Biochemist: The target is an anti-anti-sigma factor from Amycolatopsis: MTALRAIWTTPDPRTLRGALSGDLDQVTGDDLLTELTAQLTPGLDDVRLDCGTLGHCDSYGLSILLMIARRVRASGANLHLDERPPELERLLHQTRTLDFLTARAPAE

The starting nanobody is: EVQLLESGGGEVQPGGSLRLSCAASGFTVRTSILSWYRQAPGKQREWVSIIFLGDLTLYAESVKGRFTISRDNAKNTLYLQMSSLRAEDTAVYYCARIPFSADDIFSEKSQYWGQGTLVTVKP

Computed backbone of the complex, before any changes:
Amino acid sequence: MTALRAIWTTPDPRTLRGALSGDLDQVTGDDLLTELTAQLTPGLDDVRLDCGTLGHCDSYGLSILLMIARRVRASGANLHLDERPPELERLLHQTRTLDFLTARAPAE
Amino acid sequence: EVQLLESGGGEVQPGGSLRLSCAASGFTVRTSILSWYRQAPGKQREWVSIIFLGDLTLYAESVKGRFTISRDNAKNTLYLQMSSLRAEDTAVYYCARIPFSADDIFSEKSQYWGQGTLVTVKP
Repeated sequence: MTALRAIWTTPDPRTLRGALSGDLDQVTGDDLLTELTAQLTPGLDDVRLDCGTLGHCDSYGLSILLMIARRVRASGANLHLDERPPELERLLHQTRTLDFLTARAPAE
Repeated sequence: EVQLLESGGGEVQPGGSLRLSCAASGFTVRTSILSWYRQAPGKQREWVSIIFLGDLTLYAESVKGRFTISRDNAKNTLYLQMSSLRAEDTAVYYCARIPFSADDIFSEKSQYWGQGTLVTVKP
């Protein structure tokens, strides 16, 4: 059993950072969504999830990440999934969700 | 036992519309990740659309804007509404439940149940 932990920091006034460790799955995913939602404030430009120590992420976990992306975008910020491990990178590529998860705010 | 039964296929003129159904039993559609695939004769199976928990939906570029995936939780049924159909949409269409543990959800052939439903778009 690998409980998910998120350490939230604000490296600057417009950035929220969460360092993730543990597994993102059916057991842990709803809590992460709740924690992130509670951290969102107006005026953020960027939400950065550091995935470098994230363990396993299954398709339930992917659904949570997609819901997070939707909420972050609705708050006016961009979601970033930093330091993606190879397993997560493969999941996002194979499901074709990377572009949705990392889409930038309109500023072409 | 998990079962998925596709229906609603048929012949249609170019520009026409069809709604495919996927009746599910042995599991709950509301709490599942579900997908549509298609396979044209002589071609590899191709992903078409997926609906995630929370009703987030994604589409293959070739069908975006023309196809809509949805579900009816009361009927435990997944749908694919197809419009503006083209000859290249001719295929057998399959629905699948995506297991949470899958590493490559597009390559797990054991997720497809039944024979599919044939959609033919006439020239």

How does it sit on the target?

Structural biologist: The prediction cannot place it reliably. All structures and outcomes here are computed, with no affinity measurements behind them. Residues are numbered sequentially along each chain, not by an antibody scheme.

Biochemist: What does L56I in CDR2 do?

Structural biologist: It is strongly favored by the calculation and becomes the working design. The nanobody now has a defined pose, with Ile56 against target Leu66, Met67, Arg70 and Phe100. Isoleucine's branching may suit this largely nonpolar patch, though there is no dependable leucine pose to compare.

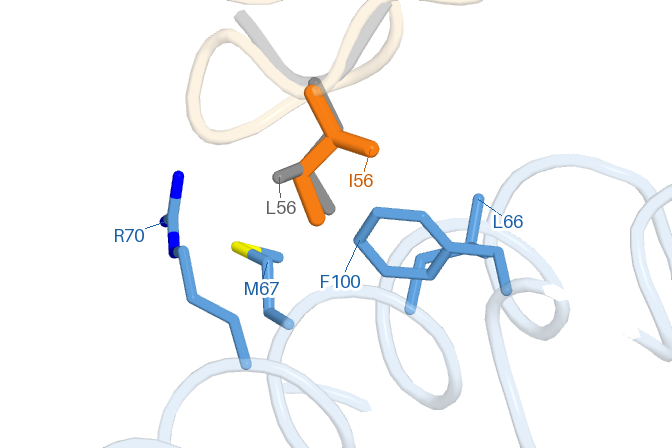
L56I beside target Leu66, Met67, Arg70 and Phe100, with the old side chain gray, the new one orange and target residues blue. Here and below, any dashes link polar atoms that lie close in one sampled model; the text goes by what most predictions agree on, which may be fewer bonds.

Biochemist: And D103R in CDR3?

Structural biologist: Predicted affinity is higher, so it is kept. Asp103 only grazes target Leu91 and Gln94. Arg103 lies along target His56 and Asp58, hydrogen-bonds to that histidine and forms a salt bridge with target Glu87. A long, positive side chain plausibly suits these acidic neighbors. Binder Phe100 and Ala102 also gain backbone-to-backbone bonds with target Tyr60 and Ser59, replacing earlier bonds to that serine.

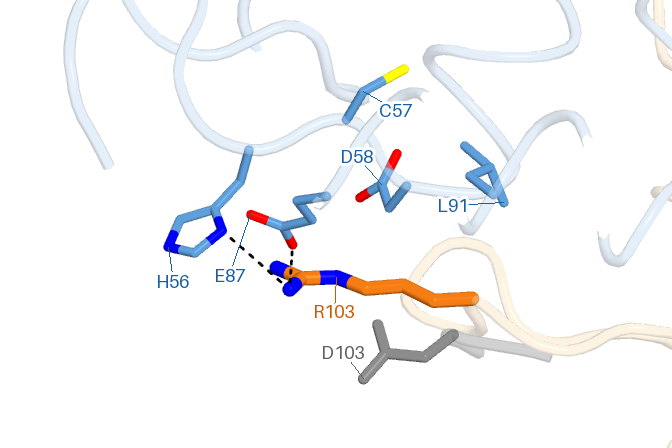
D103R with target His56, Asp58, Glu87 and Leu91.

Biochemist: How does F52I in CDR2 fare?

Structural biologist: It comes out far behind in the prediction. Phe52 rests against target Leu62, Ser63 and Leu66, and isoleucine no longer reaches Leu62. The broad ring probably fills space that the smaller side chain cannot, and Phe52 stays.

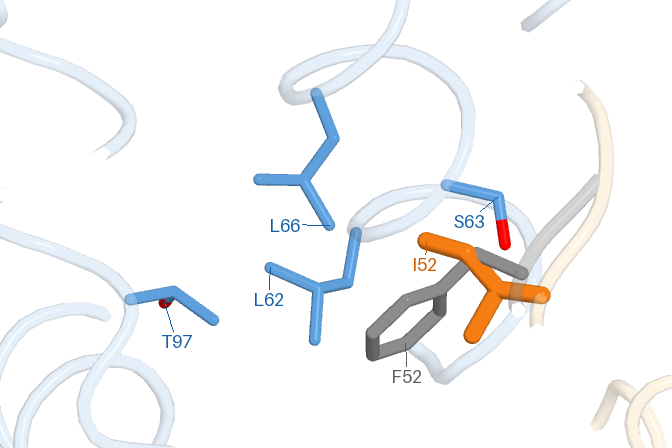
F52I with target Leu62, Ser63 and Leu66.

Biochemist: What about I56N?

Structural biologist: That variant scores below the working design. Asparagine hydrogen-bonds to target Arg70 but gives up isoleucine's contacts with target Met67 and Phe100. The bond apparently does not repay the lost nonpolar packing.

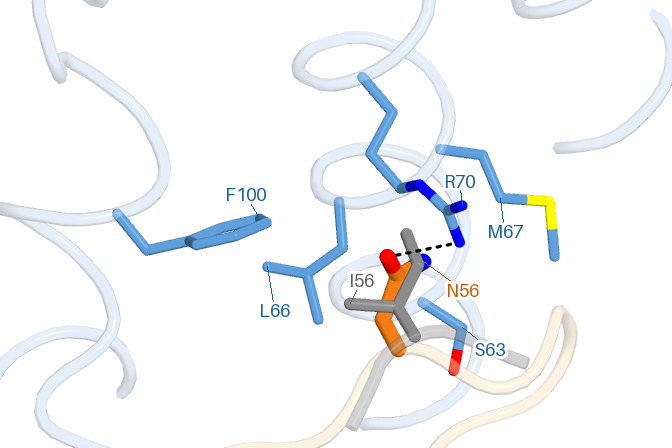
I56N with target Leu66, Met67, Arg70 and Phe100.

Biochemist: And I56Q?

Structural biologist: It is disfavored by the calculation too, so Ile56 remains. Glutamine still touches target Leu66 and Phe100 but loses Met67 and Arg70. A polar amide seems a poor match here at either length.

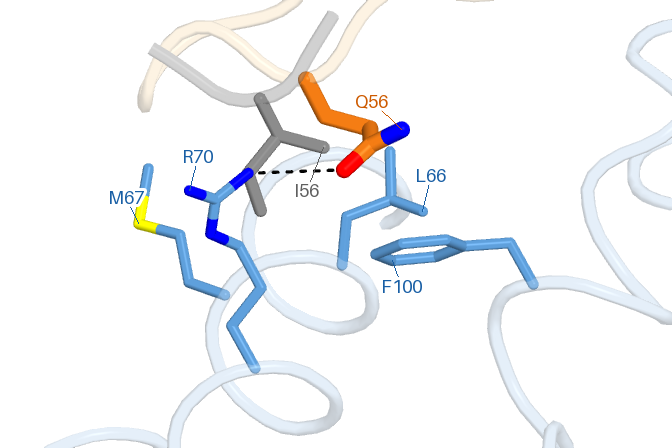
I56Q with target Leu66, Met67, Arg70 and Phe100.

Biochemist: What happens with F106L in CDR3?

Structural biologist: Predicted affinity is about the same, and the substitution is not kept. Phe106 touches target Gln94, Thr95 and Arg96. Leucine loses the arginine contact, which appears to contribute little.

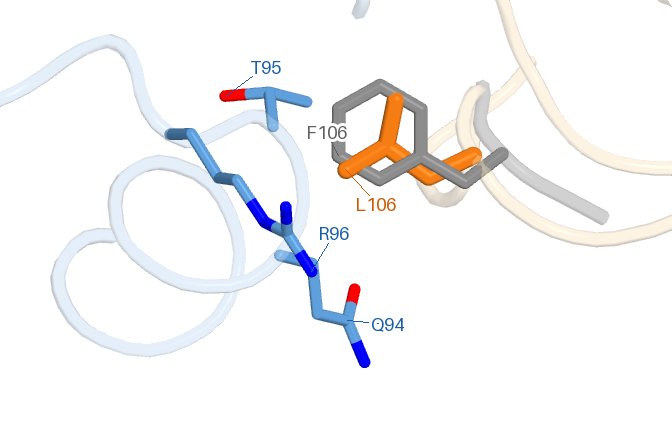
F106L with target Gln94, Thr95 and Arg96.

Biochemist: What about G54E in CDR2?

Structural biologist: It is computed to be favorable and joins the working design. Glycine offers only a backbone hydrogen bond to target Arg70. Glutamate retains that, leans on target Met67 and forms salt bridges with target Arg70 and Arg71, so complementary charge is a likely reason. Next door, binder Leu53 gains contact with Met67 and a backbone hydrogen bond to target Ser63.

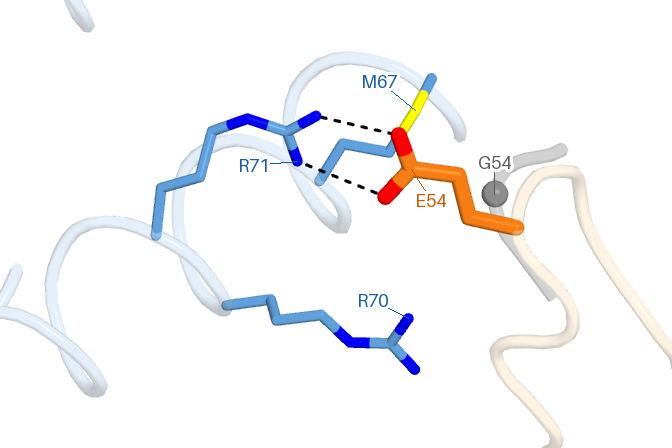
G54E with target Met67, Arg70 and Arg71.

Biochemist: And D104N in CDR3?

Structural biologist: The prediction hardly moves, so Asp104 stays. Either residue just brushes target Gln94, suggesting that this charge matters little.

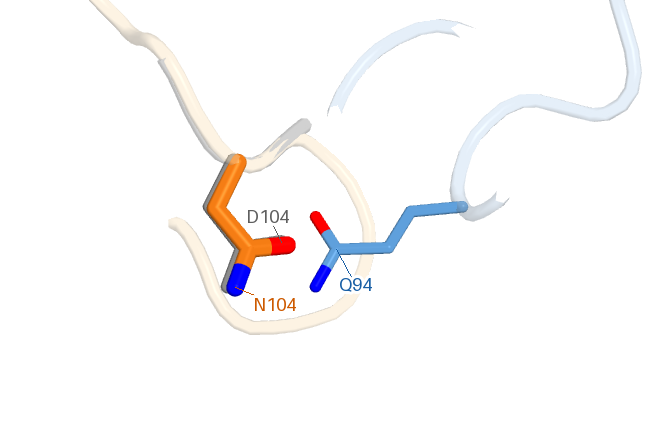
D104N with target Gln94.

Biochemist: How does L58T in CDR2 compare?

Structural biologist: It scores above the working design and is carried forward. Leucine touches target Thr97 and Phe100. Threonine loses the latter contact but hydrogen-bonds to the backbone of target Thr95. Binder Trp47 now meets target Thr95 and Arg96, and binder Ile50 also reaches Thr95. The smaller, hydroxyl-bearing side chain may let these surfaces settle closer.

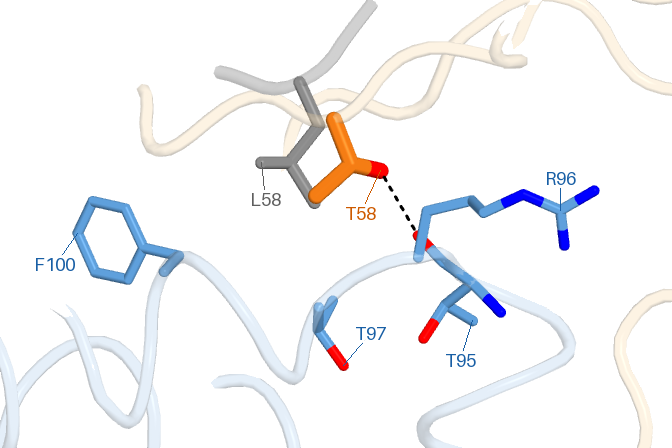
L58T with target Thr95, Arg96, Thr97 and Phe100.

Biochemist: What does I105V in CDR3 do?

Structural biologist: It comes out about level in the prediction and is set aside. Ile105 touches target Gln94 and Thr95, with a backbone hydrogen bond to the glutamine. Valine keeps only the Thr95 contact, and the contacts do not explain why that costs so little.

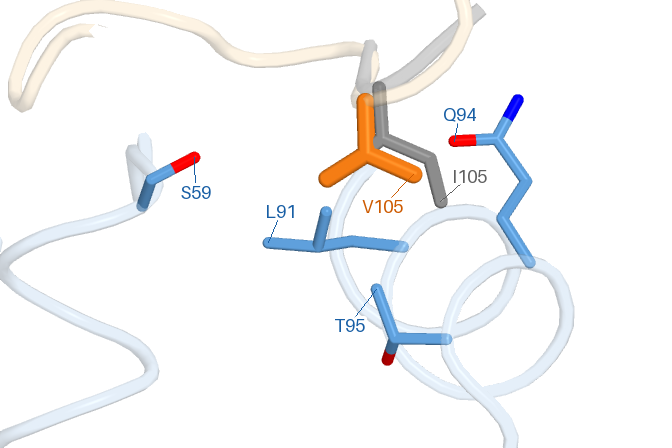
I105V with target Ser59, Leu91, Gln94 and Thr95.

Biochemist: And I56E?

Structural biologist: Predicted affinity is lower, so isoleucine stays. Glutamate forms a salt bridge with target Arg70 and still touches Leu66, but loses target Met67 and Phe100, while backbone hydrogen bonds in CDR3 rearrange. As with the amides, a polar group seems unable to replace well-fitted nonpolar contact.

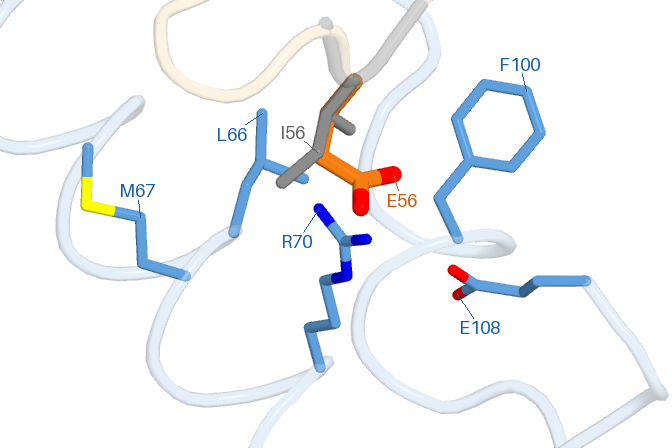
I56E with target Leu66, Met67, Arg70 and Phe100.

Biochemist: What does F106L do in the current working design?

Structural biologist: Again the calculation has no real preference, and Phe106 remains. Either side chain now contacts only target Gln94, so the ring appears dispensable.

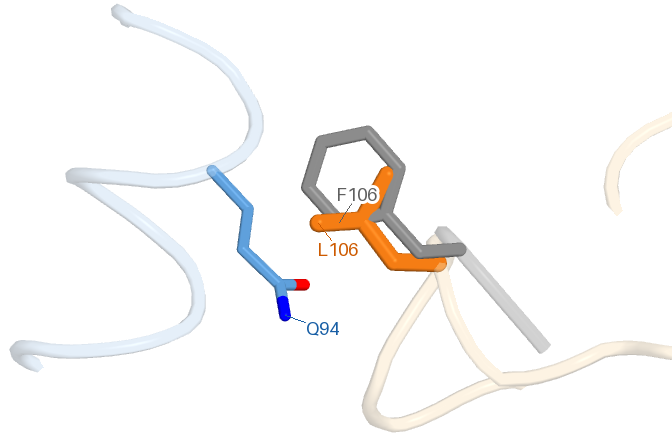
F106L with target Gln94.

Biochemist: How about L53S in CDR2?

Structural biologist: It is computed to be unfavorable and is dropped. Leu53 nestles against target Tyr60, Ser63 and Met67, with its backbone hydrogen-bonded to Ser63. Serine retains only Met67. Binder Phe52 also loses target Ser63, and binder Ile56 loses Met67, suggesting that leucine helps seat the whole loop.

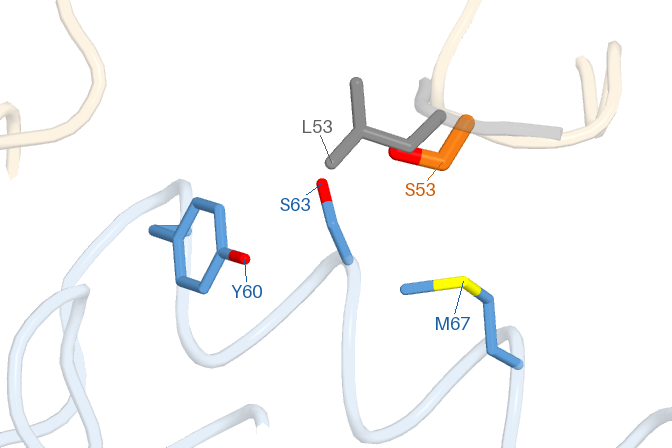
L53S with target Tyr60, Ser63 and Met67.

Biochemist: And L53Y?

Structural biologist: This variant also falls behind in the prediction, leaving Leu53 in place. Tyrosine keeps only target Met67, and its neighbors lose the same contacts as with serine. Since a smaller and a larger residue both do this, leucine's shape and nonpolar character probably count for more than bulk.

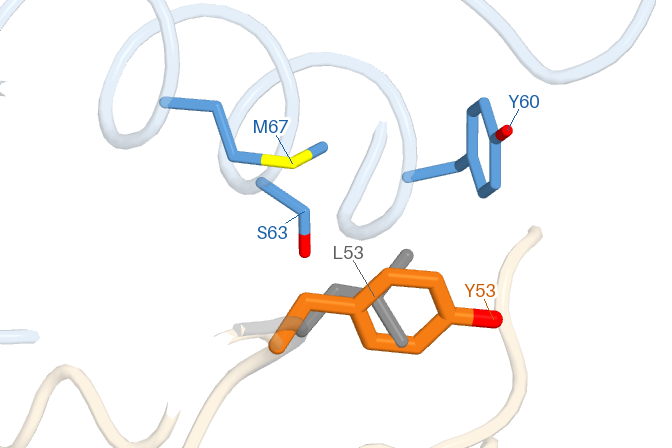
L53Y with target Tyr60, Ser63 and Met67.

Biochemist: What happens with I105L?

Structural biologist: Predicted affinity is essentially unchanged, so it is not adopted. Leucine keeps target Thr95 and trades Gln94 for Ser59. Binder Phe106 gains contact with Thr95 while binder Ile50 and Phe52 lose it, and these shifts may cancel.

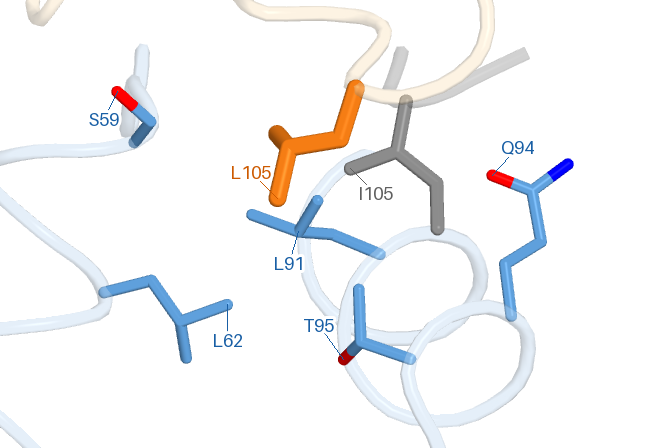
I105L with target Ser59, Leu91, Gln94 and Thr95.

Biochemist: And I33L in CDR1?

Structural biologist: It scores about even with the working design, which keeps Ile33. Both isomers rest against target Ser59, a contact that seems indifferent to their branching.

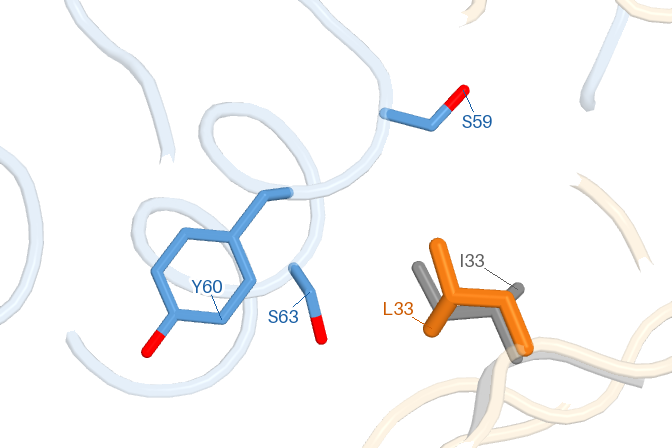
I33L with target Ser59, Tyr60 and Ser63.

Biochemist: What about F100I in the binder's CDR3?

Structural biologist: The calculation disfavors it, and phenylalanine stays. Both residues touch target Gln26 and Tyr60, but isoleucine alters the backbone bonding to target Ser59. Binder Ala102 loses a hydrogen bond to that serine, and binder Arg103 loses its salt bridge with target Glu87. Other contacts form, but the ring may hold the loop in a more suitable position.

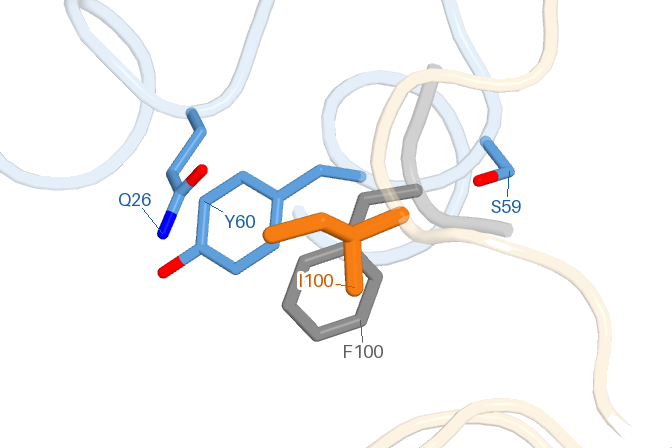
F100I with target Gln26, Ser59 and Tyr60.

Biochemist: And I105Y?

Structural biologist: It roughly ties in the prediction and is not kept. Tyrosine gives up target Gln94, retains Thr95, reaches Leu91 and hydrogen-bonds to Ser59, while binder Phe52 loses its Thr95 contact. This position seems to accommodate several shapes.

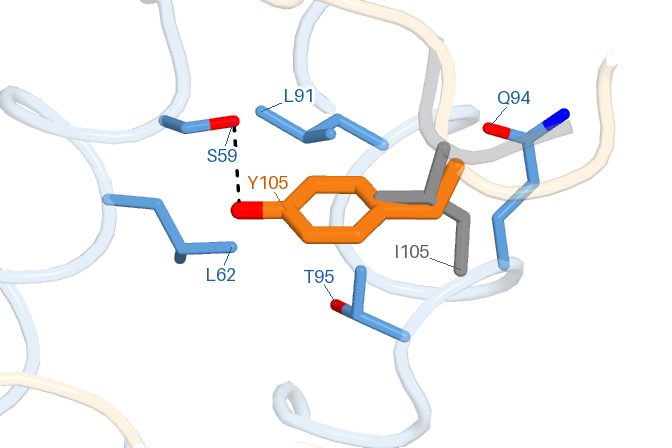
I105Y with target Ser59, Leu91, Gln94 and Thr95.

Biochemist: Which design is best overall?

Structural biologist: The one combining L56I, D103R, G54E and L58T. It comes out far ahead of the start in the prediction, with a confidently modelled interface. Its sequence is: EVQLLESGGGEVQPGGSLRLSCAASGFTVRTSILSWYRQAPGKQREWVSIIFLEDITTYAESVKGRFTISRDNAKNTLYLQMSSLRAEDTAVYYCARIPFSARDIFSEKSQYWGQGTLVTVKP

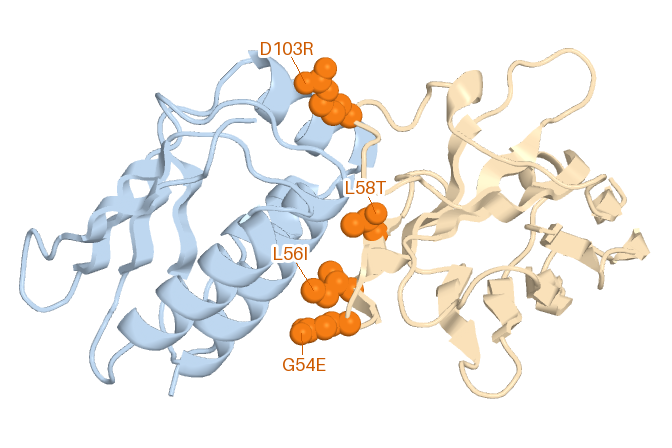
The final complex, with the target pale blue, the binder pale orange and side chains that differ from the start as orange spheres.

Biochemist: So what does this target want from a binder?

Structural biologist: The predictions favor a closely fitted nonpolar CDR2 against the target helix bearing Leu62, Ser63, Leu66 and Met67. On the binder, that means an aromatic ring at 52, leucine at 53 and isoleucine at 56. Around this core they favor matched polar partners: binder Glu54 for target Arg70 and Arg71, binder Arg103 for target Glu87 and His56, and binder Thr58 for the backbone of target Thr95. They also prefer phenylalanine at binder position 100, where CDR3 pairs with the backbone of target Ser59 and Tyr60.

In the binder, the calculations argue against polar or acidic residues at 56, serine or tyrosine at 53, and isoleucine in place of the rings at 52 and 100. Positions 33, 104, 105 and 106 tolerate the substitutions tried, with no clear predicted gain.